Student: How does a nanobody grip a site where oily and charged side chains lie together across helices and loops? Covering the oily ones is favorable, but taking water away from charges is costly. The target is a co-chaperone DjlA N-terminal domain-containing protein from Sulfurovum sp. FS08-3.

Target: MEQKIKKSVATILAHIIKVDKRDVAKETPLFCRLMDQDFGCDKGEAEQFLNAIMDEDYDIEEHAALVREALKDDKYTKYKVLDQLNQIICSDAINDKDYEEFLRIREILFPDDQLYCN

Starting nanobody: QVQLQESGGGLVMTGGSLRLSCAVSGRTLRIAAYAWFRQAPGKEREFVSGMNLLYLIPYSADSVKDRFTISRDKTKNTVYLQMNSLKPEDTAVYYCAARRPNPSRGVSEESDYDYWGQGTQVTVSS

In silico complex, binder last:
């Protein structure tokens, strides 16, 4: 369970790095810190996820849906995923498509616009 | 490159209501938050209410939380502040502000805001 969700969270966070063709080495320290900080993914494991994601085809909507289902009762963790995605977007030059992808992922994670309400 | 223009201020009795409007023009493509701030004479400008557009989270200062509501009309490119149950201590110049994306989820930090309106006076009389 936790390993499967870690891969899907890693894919969501790496998505911007991939679609913007960012320098992976430049983004790796932040990516690994965020994965360790909130998802208990050590640096070695996080680097393996990132490198694998850069070389694979994946369906971003499928990964977002897996995270939505795994975290259906944990809005705070779903917000942390979005917050981490925004931190990655802002760590380098921002492309207009970055926030289009952010909104696409957000709509899957929160399909009824039931955002943070505490 | 973004211009904000407040309107709807004026004189109102204690217990009354006002709706402030903020017309937004220019390049709004990358605006990530809007907020209202206010400044009473001789006081520092303070956060009133804001909305983070990336997370669709409205937030209001504790002193106005049950009385003031921020909202946005995307089709009119306008931000609103609905103020109910007004008190004399709400008397201030109210400013609309807009912020570009940054890593913070929060909306209450004045220093994060890049664009400011000229302000509109709200006066609440006894």

Tutor: Each replacement has to be judged for both shape and charge. All structures, gains, losses and ties here are computed estimates, not measurements. Numbering runs sequentially along each chain, without an antibody scheme, and the parent sequence is the best design so far.

Student: What does L54->V do in the binder's CDR2?

Tutor: It ranks worse. L54 rests against target Y99 and F102, and its backbone hydrogen-bonds to target R106. The variant has no reliable pose, but shorter, beta-branched valine may fail to reach those rings.

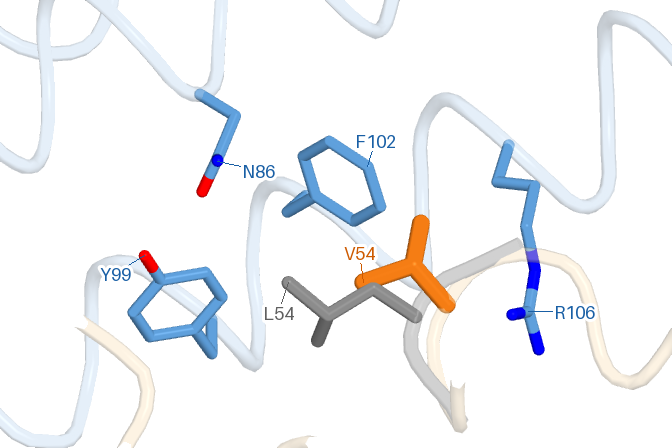
L54->V is overlaid on the parent's pose, with the old side chain gray, the new one orange, and target Y99, F102 and R106 blue. Throughout, dashed lines are the polar contacts of just the one model drawn; a bond that most other predictions lack is treated as absent in the text.

Student: And L56->E, in the same loop?

Tutor: The predicted effect is negative. L56 lies against target R106 and L115, whereas the variant cannot be placed confidently. Glutamate may be repelled by the target's nearby acidic residues.

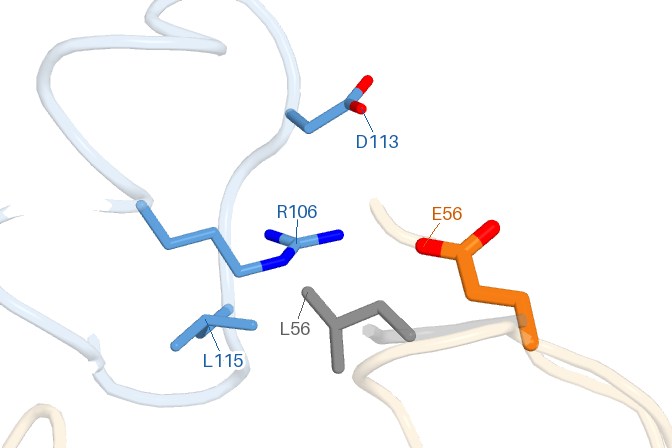
L56->E is shown with target R106, D113 and L115.

Student: What about L29->D in CDR1 with L53->G in CDR2?

Tutor: They come out behind in the prediction. L29 only grazes target D96, and the L53 backbone hydrogen-bonds to target R106. No dependable pose emerges, so repulsion from aspartate and loosening by glycine both remain guesses.

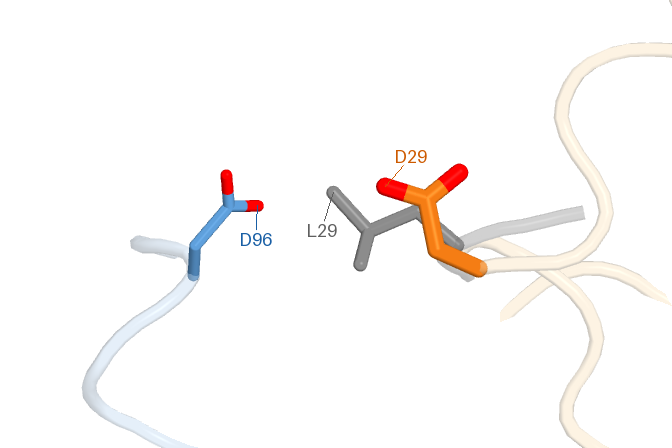
L29->D is overlaid on the parent's pose beside target D96.

Student: Suppose L54->F comes with P103->F in CDR3?

Tutor: That pair is predicted to weaken binding. In the parent sequence, L54 meets target Y99 and F102, and P103 touches target C90. The variant's placement is uncertain, and neither replacement can be blamed individually.

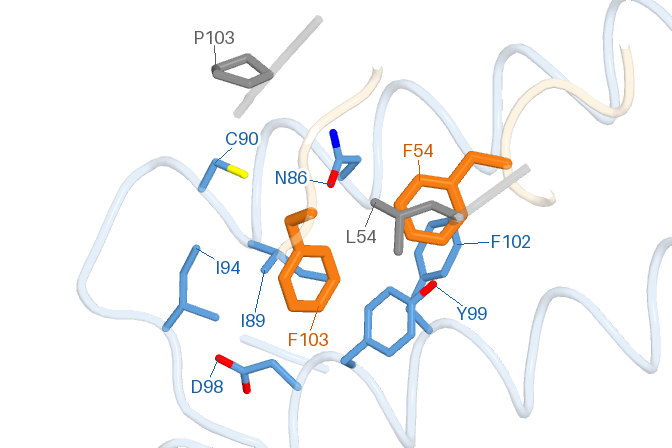
L54->F and P103->F appear with target C90, Y99 and F102.

Student: How does P58->L in CDR2 fare?

Tutor: It ranks better and becomes the parent sequence. Proline has no lasting target contact. Leucine settles against target L115 and C117 and pairs its backbone with target Y116 and N118, plausibly helped by the amide hydrogen that proline lacks. Binder Y55 gains hydrogen bonds to target D83 and N86, while binder L54 loses its bond to target R106.

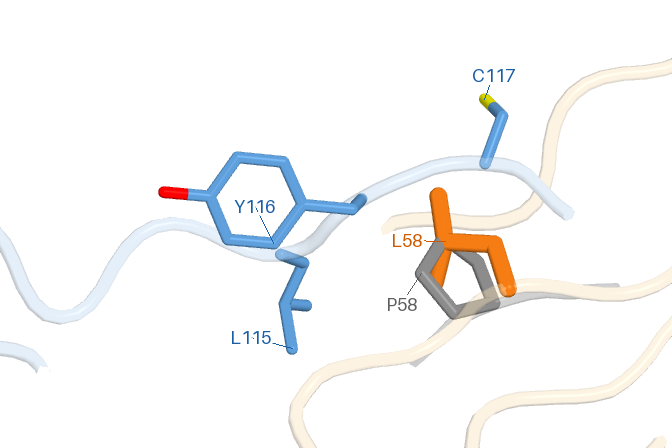
P58->L is shown with target L115, Y116 and C117.

Student: What follows from N102->T in CDR3?

Tutor: The predicted effect is about neutral, so N102 stays. Both residues hydrogen-bond to target N86 through their backbone, which may explain the tolerance.

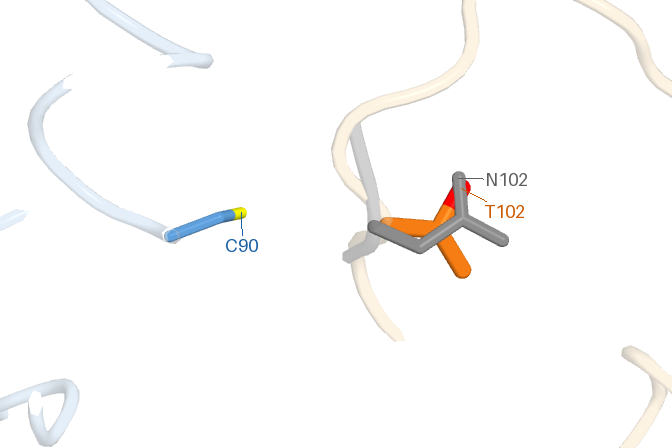
N102->T appears beside target C90.

Student: And Y55->F with I57->L in CDR2?

Tutor: This variant is superior by the score, and both replacements carry forward. Without the hydroxyl, F55 gives up the bonds to target D83 and N86, but adds target F102 to its packing against Y79, L82 and D83. Binder residue 57 shifts from target N118 to Y79 and Y116, and binder L54 regains its backbone bond. Better nonpolar packing may outweigh the lost bonds.

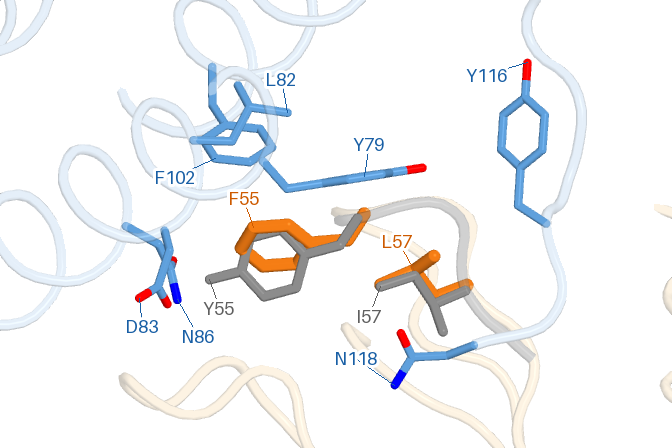
Y55->F and I57->L are shown with target Y79, L82, D83, F102 and Y116.

Student: What if F55->Y and L57->I reverse that, alongside R105->I in CDR3?

Tutor: The variant ranks far worse. Y55 hydrogen-bonds to target Y79 and D83 but leaves L82 and F102. I57 merely brushes target L115 and Y116, and I105 loses arginine's contact with target D83. Lost packing is a likely cause, though the replacements' shares are unknown.

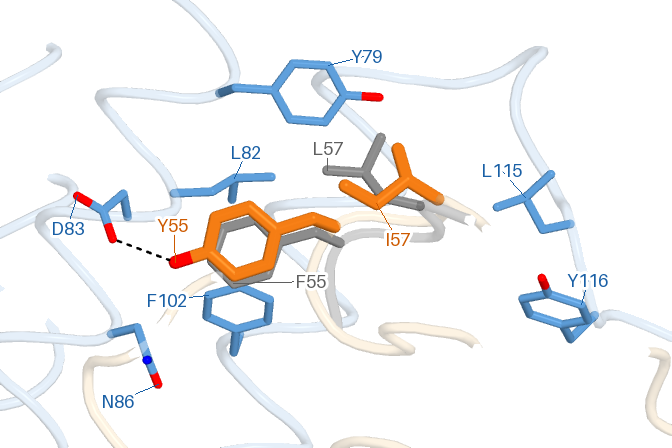
F55->Y and L57->I appear with target Y79, D83, F102, L115 and Y116.

Student: How about R30->L in CDR1, with L56->K and Y59->W in CDR2?

Tutor: The predicted effect is positive, and all three enter the parent sequence. K56 forms salt bridges with target E107 and D113 despite the like charge of target R106 nearby, and keeps the backbone pairing with target Y116. L30 trades arginine's bond to target I94 and salt bridge with D96 for a backbone bond to D96 and contact with Y99. Binder R100 now bridges to that aspartate. W59, like tyrosine, lies against target N118.

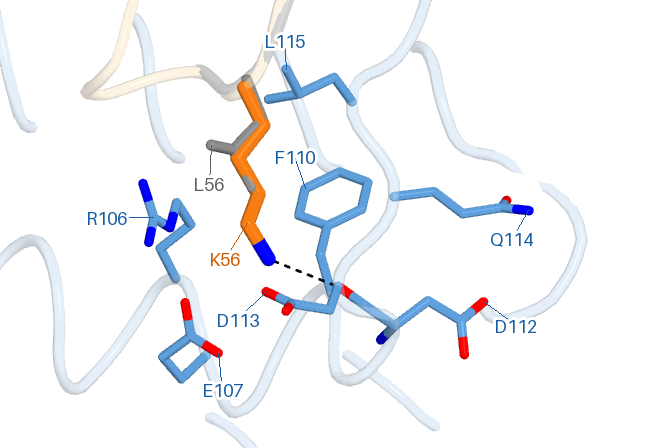
L56->K is shown with target R106, E107, D113 and L115.

Student: What does K56->L do alone?

Tutor: It comes out far behind in the prediction, which isolates lysine's value in this parent sequence. Leucine retains packing and backbone pairing but cannot form the salt bridges, so charge matching probably matters here. Binder L30 and R100 also lose their contacts, although binder R27 gains a salt bridge with target D96.

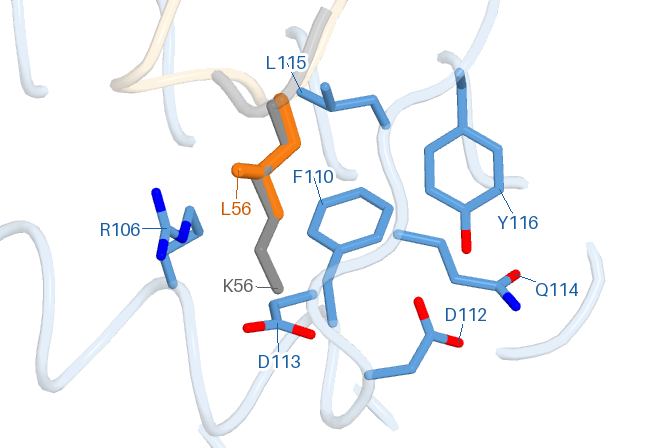
K56->L appears with target R106, D113, L115 and Y116.

Student: And L29->Y with L57->M?

Tutor: That variant is inferior by the score. Y29 touches and hydrogen-bonds to target D96, while binder L30 and R100 lose their links to it. M57 keeps target Y79 but loses Y116, and binder L58 loses target L115. The losses seem to outweigh the gain.

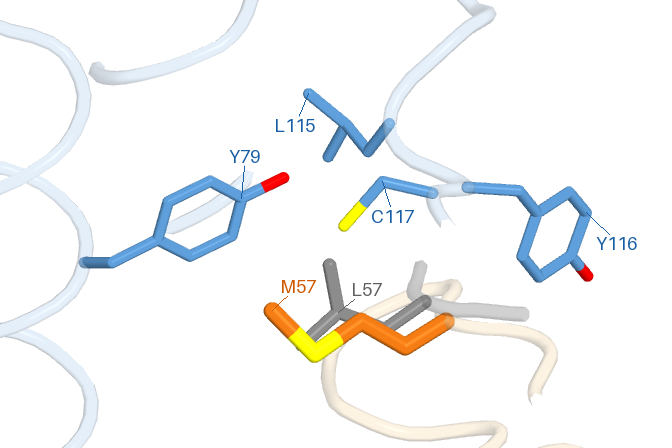
L57->M is shown with target Y79, L115 and Y116.

Student: What happens with L58->M?

Tutor: It ranks about level, so L58 stays. Leucine's packing against target L115 and backbone pairing with Y116 and N118 give way to glancing contacts. Those changes do not explain the tie.

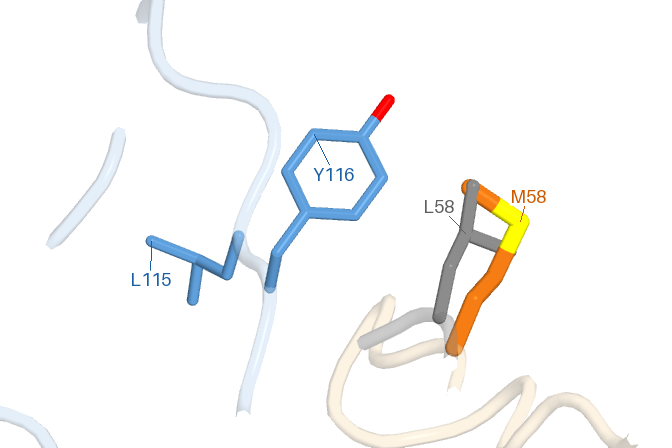
L58->M appears with target L115 and Y116.

Student: How does L54->V fare in this parent sequence?

Tutor: It is predicted to weaken binding greatly. Leucine still meets target Y99 and F102, and valine again yields no trustworthy pose, consistent with a need for reach.

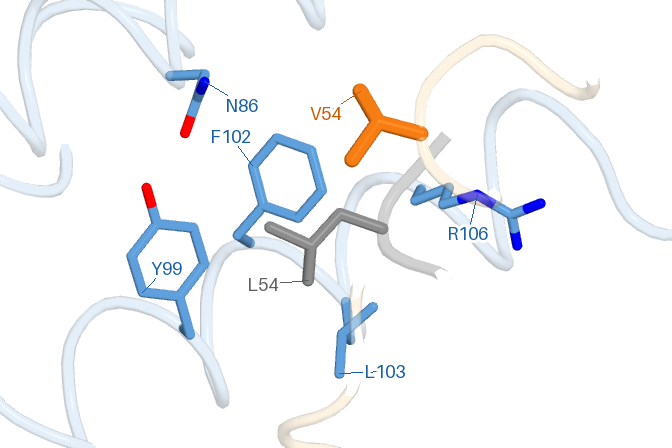
L54->V is shown with target Y99, F102, L103 and R106.

Student: What about L30->N with N102->G?

Tutor: The predicted effect is strongly negative. N30 hydrogen-bonds to target D96 but loses leucine's contact with target Y99, and binder R100 loses its salt bridge. G102 keeps the backbone bond to target N86. Lost contacts, added flexibility or both could be responsible.

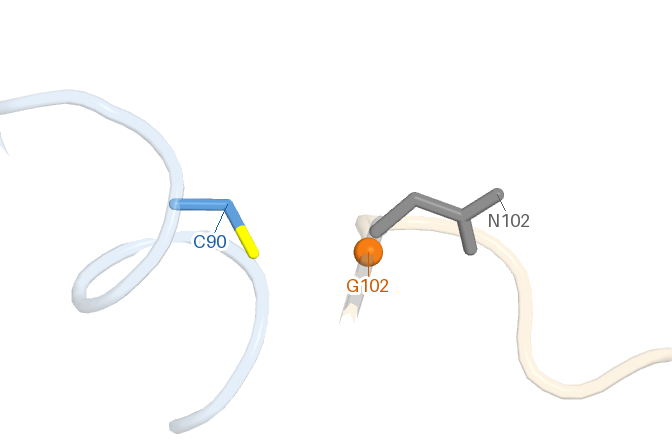
N102->G appears beside target C90.

Student: And L54->F by itself?

Tutor: It comes out ahead in the prediction and is kept. The ring retains target Y99 and F102 and reaches L103, suggesting a fuller fit. Target R106 now bonds to the backbone of binder F55 instead of residues 53 and 54. Binder P101 gains contact with target I94, and binder P103 a backbone bond to target N86, while binder L30 and R100 lose their links to target D96. The earlier pairing with P103->F may therefore have suffered from that partner or from its different parent sequence.

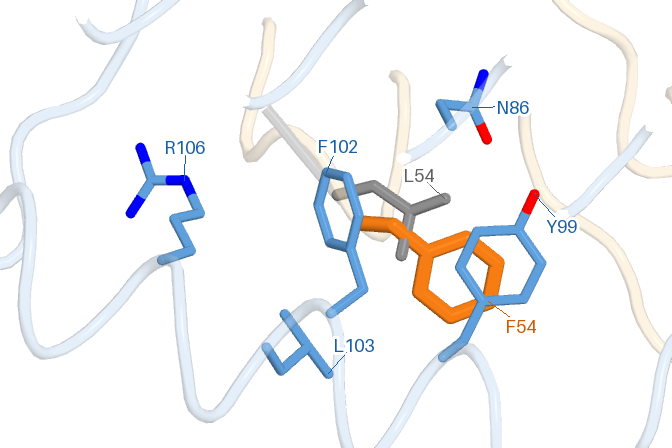
L54->F is shown with target Y99, F102, L103 and R106.

Student: Which design is best overall?

Tutor: The one carrying R30->L, L54->F, Y55->F, L56->K, I57->L, P58->L and Y59->W. It ranks far better than the start, with a confidently predicted interface.

Its sequence: QVQLQESGGGLVMTGGSLRLSCAVSGRTLLIAAYAWFRQAPGKEREFVSGMNLFFKLLWSADSVKDRFTISRDKTKNTVYLQMNSLKPEDTAVYYCAARRPNPSRGVSEESDYDYWGQGTQVTVSS

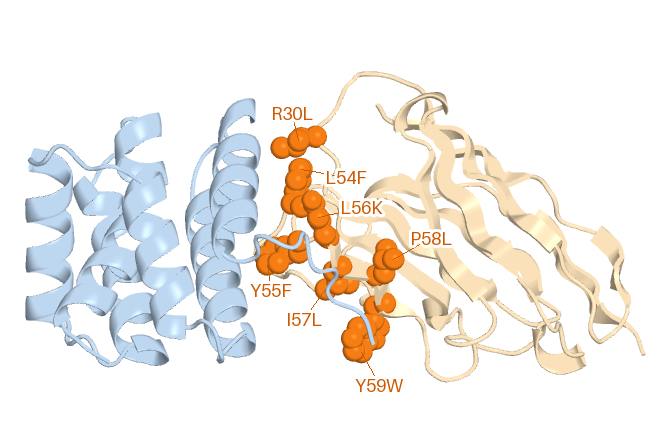
The final complex shows the target in pale blue, the binder in pale orange, and side chains differing from the start as orange spheres.

Student: So what does this target want from a binder?

Tutor: The predictions favor an interface carried by CDR2. Phenylalanines at binder 54 and 55 cover the nonpolar helical surface around target F102, and lysine at binder 56 pairs with target E107 and D113. Leucines at binder 57 and 58, with W59, follow the target loop from L115 to N118, supported by backbone pairing, though methionine is tolerated at 58. Support for F55, L57, W59 and CDR1's L30 comes only from combined replacements. In CDR3, P101 and P103 supply packing, N102 a backbone bond, and R105 a salt bridge to target D83.

On the binder, the predictions disfavor valine at 54, glutamate or leucine at 56, and proline at 58. Glycine at 53 or 102 and phenylalanine at 103 also call for caution, though none is assessed alone.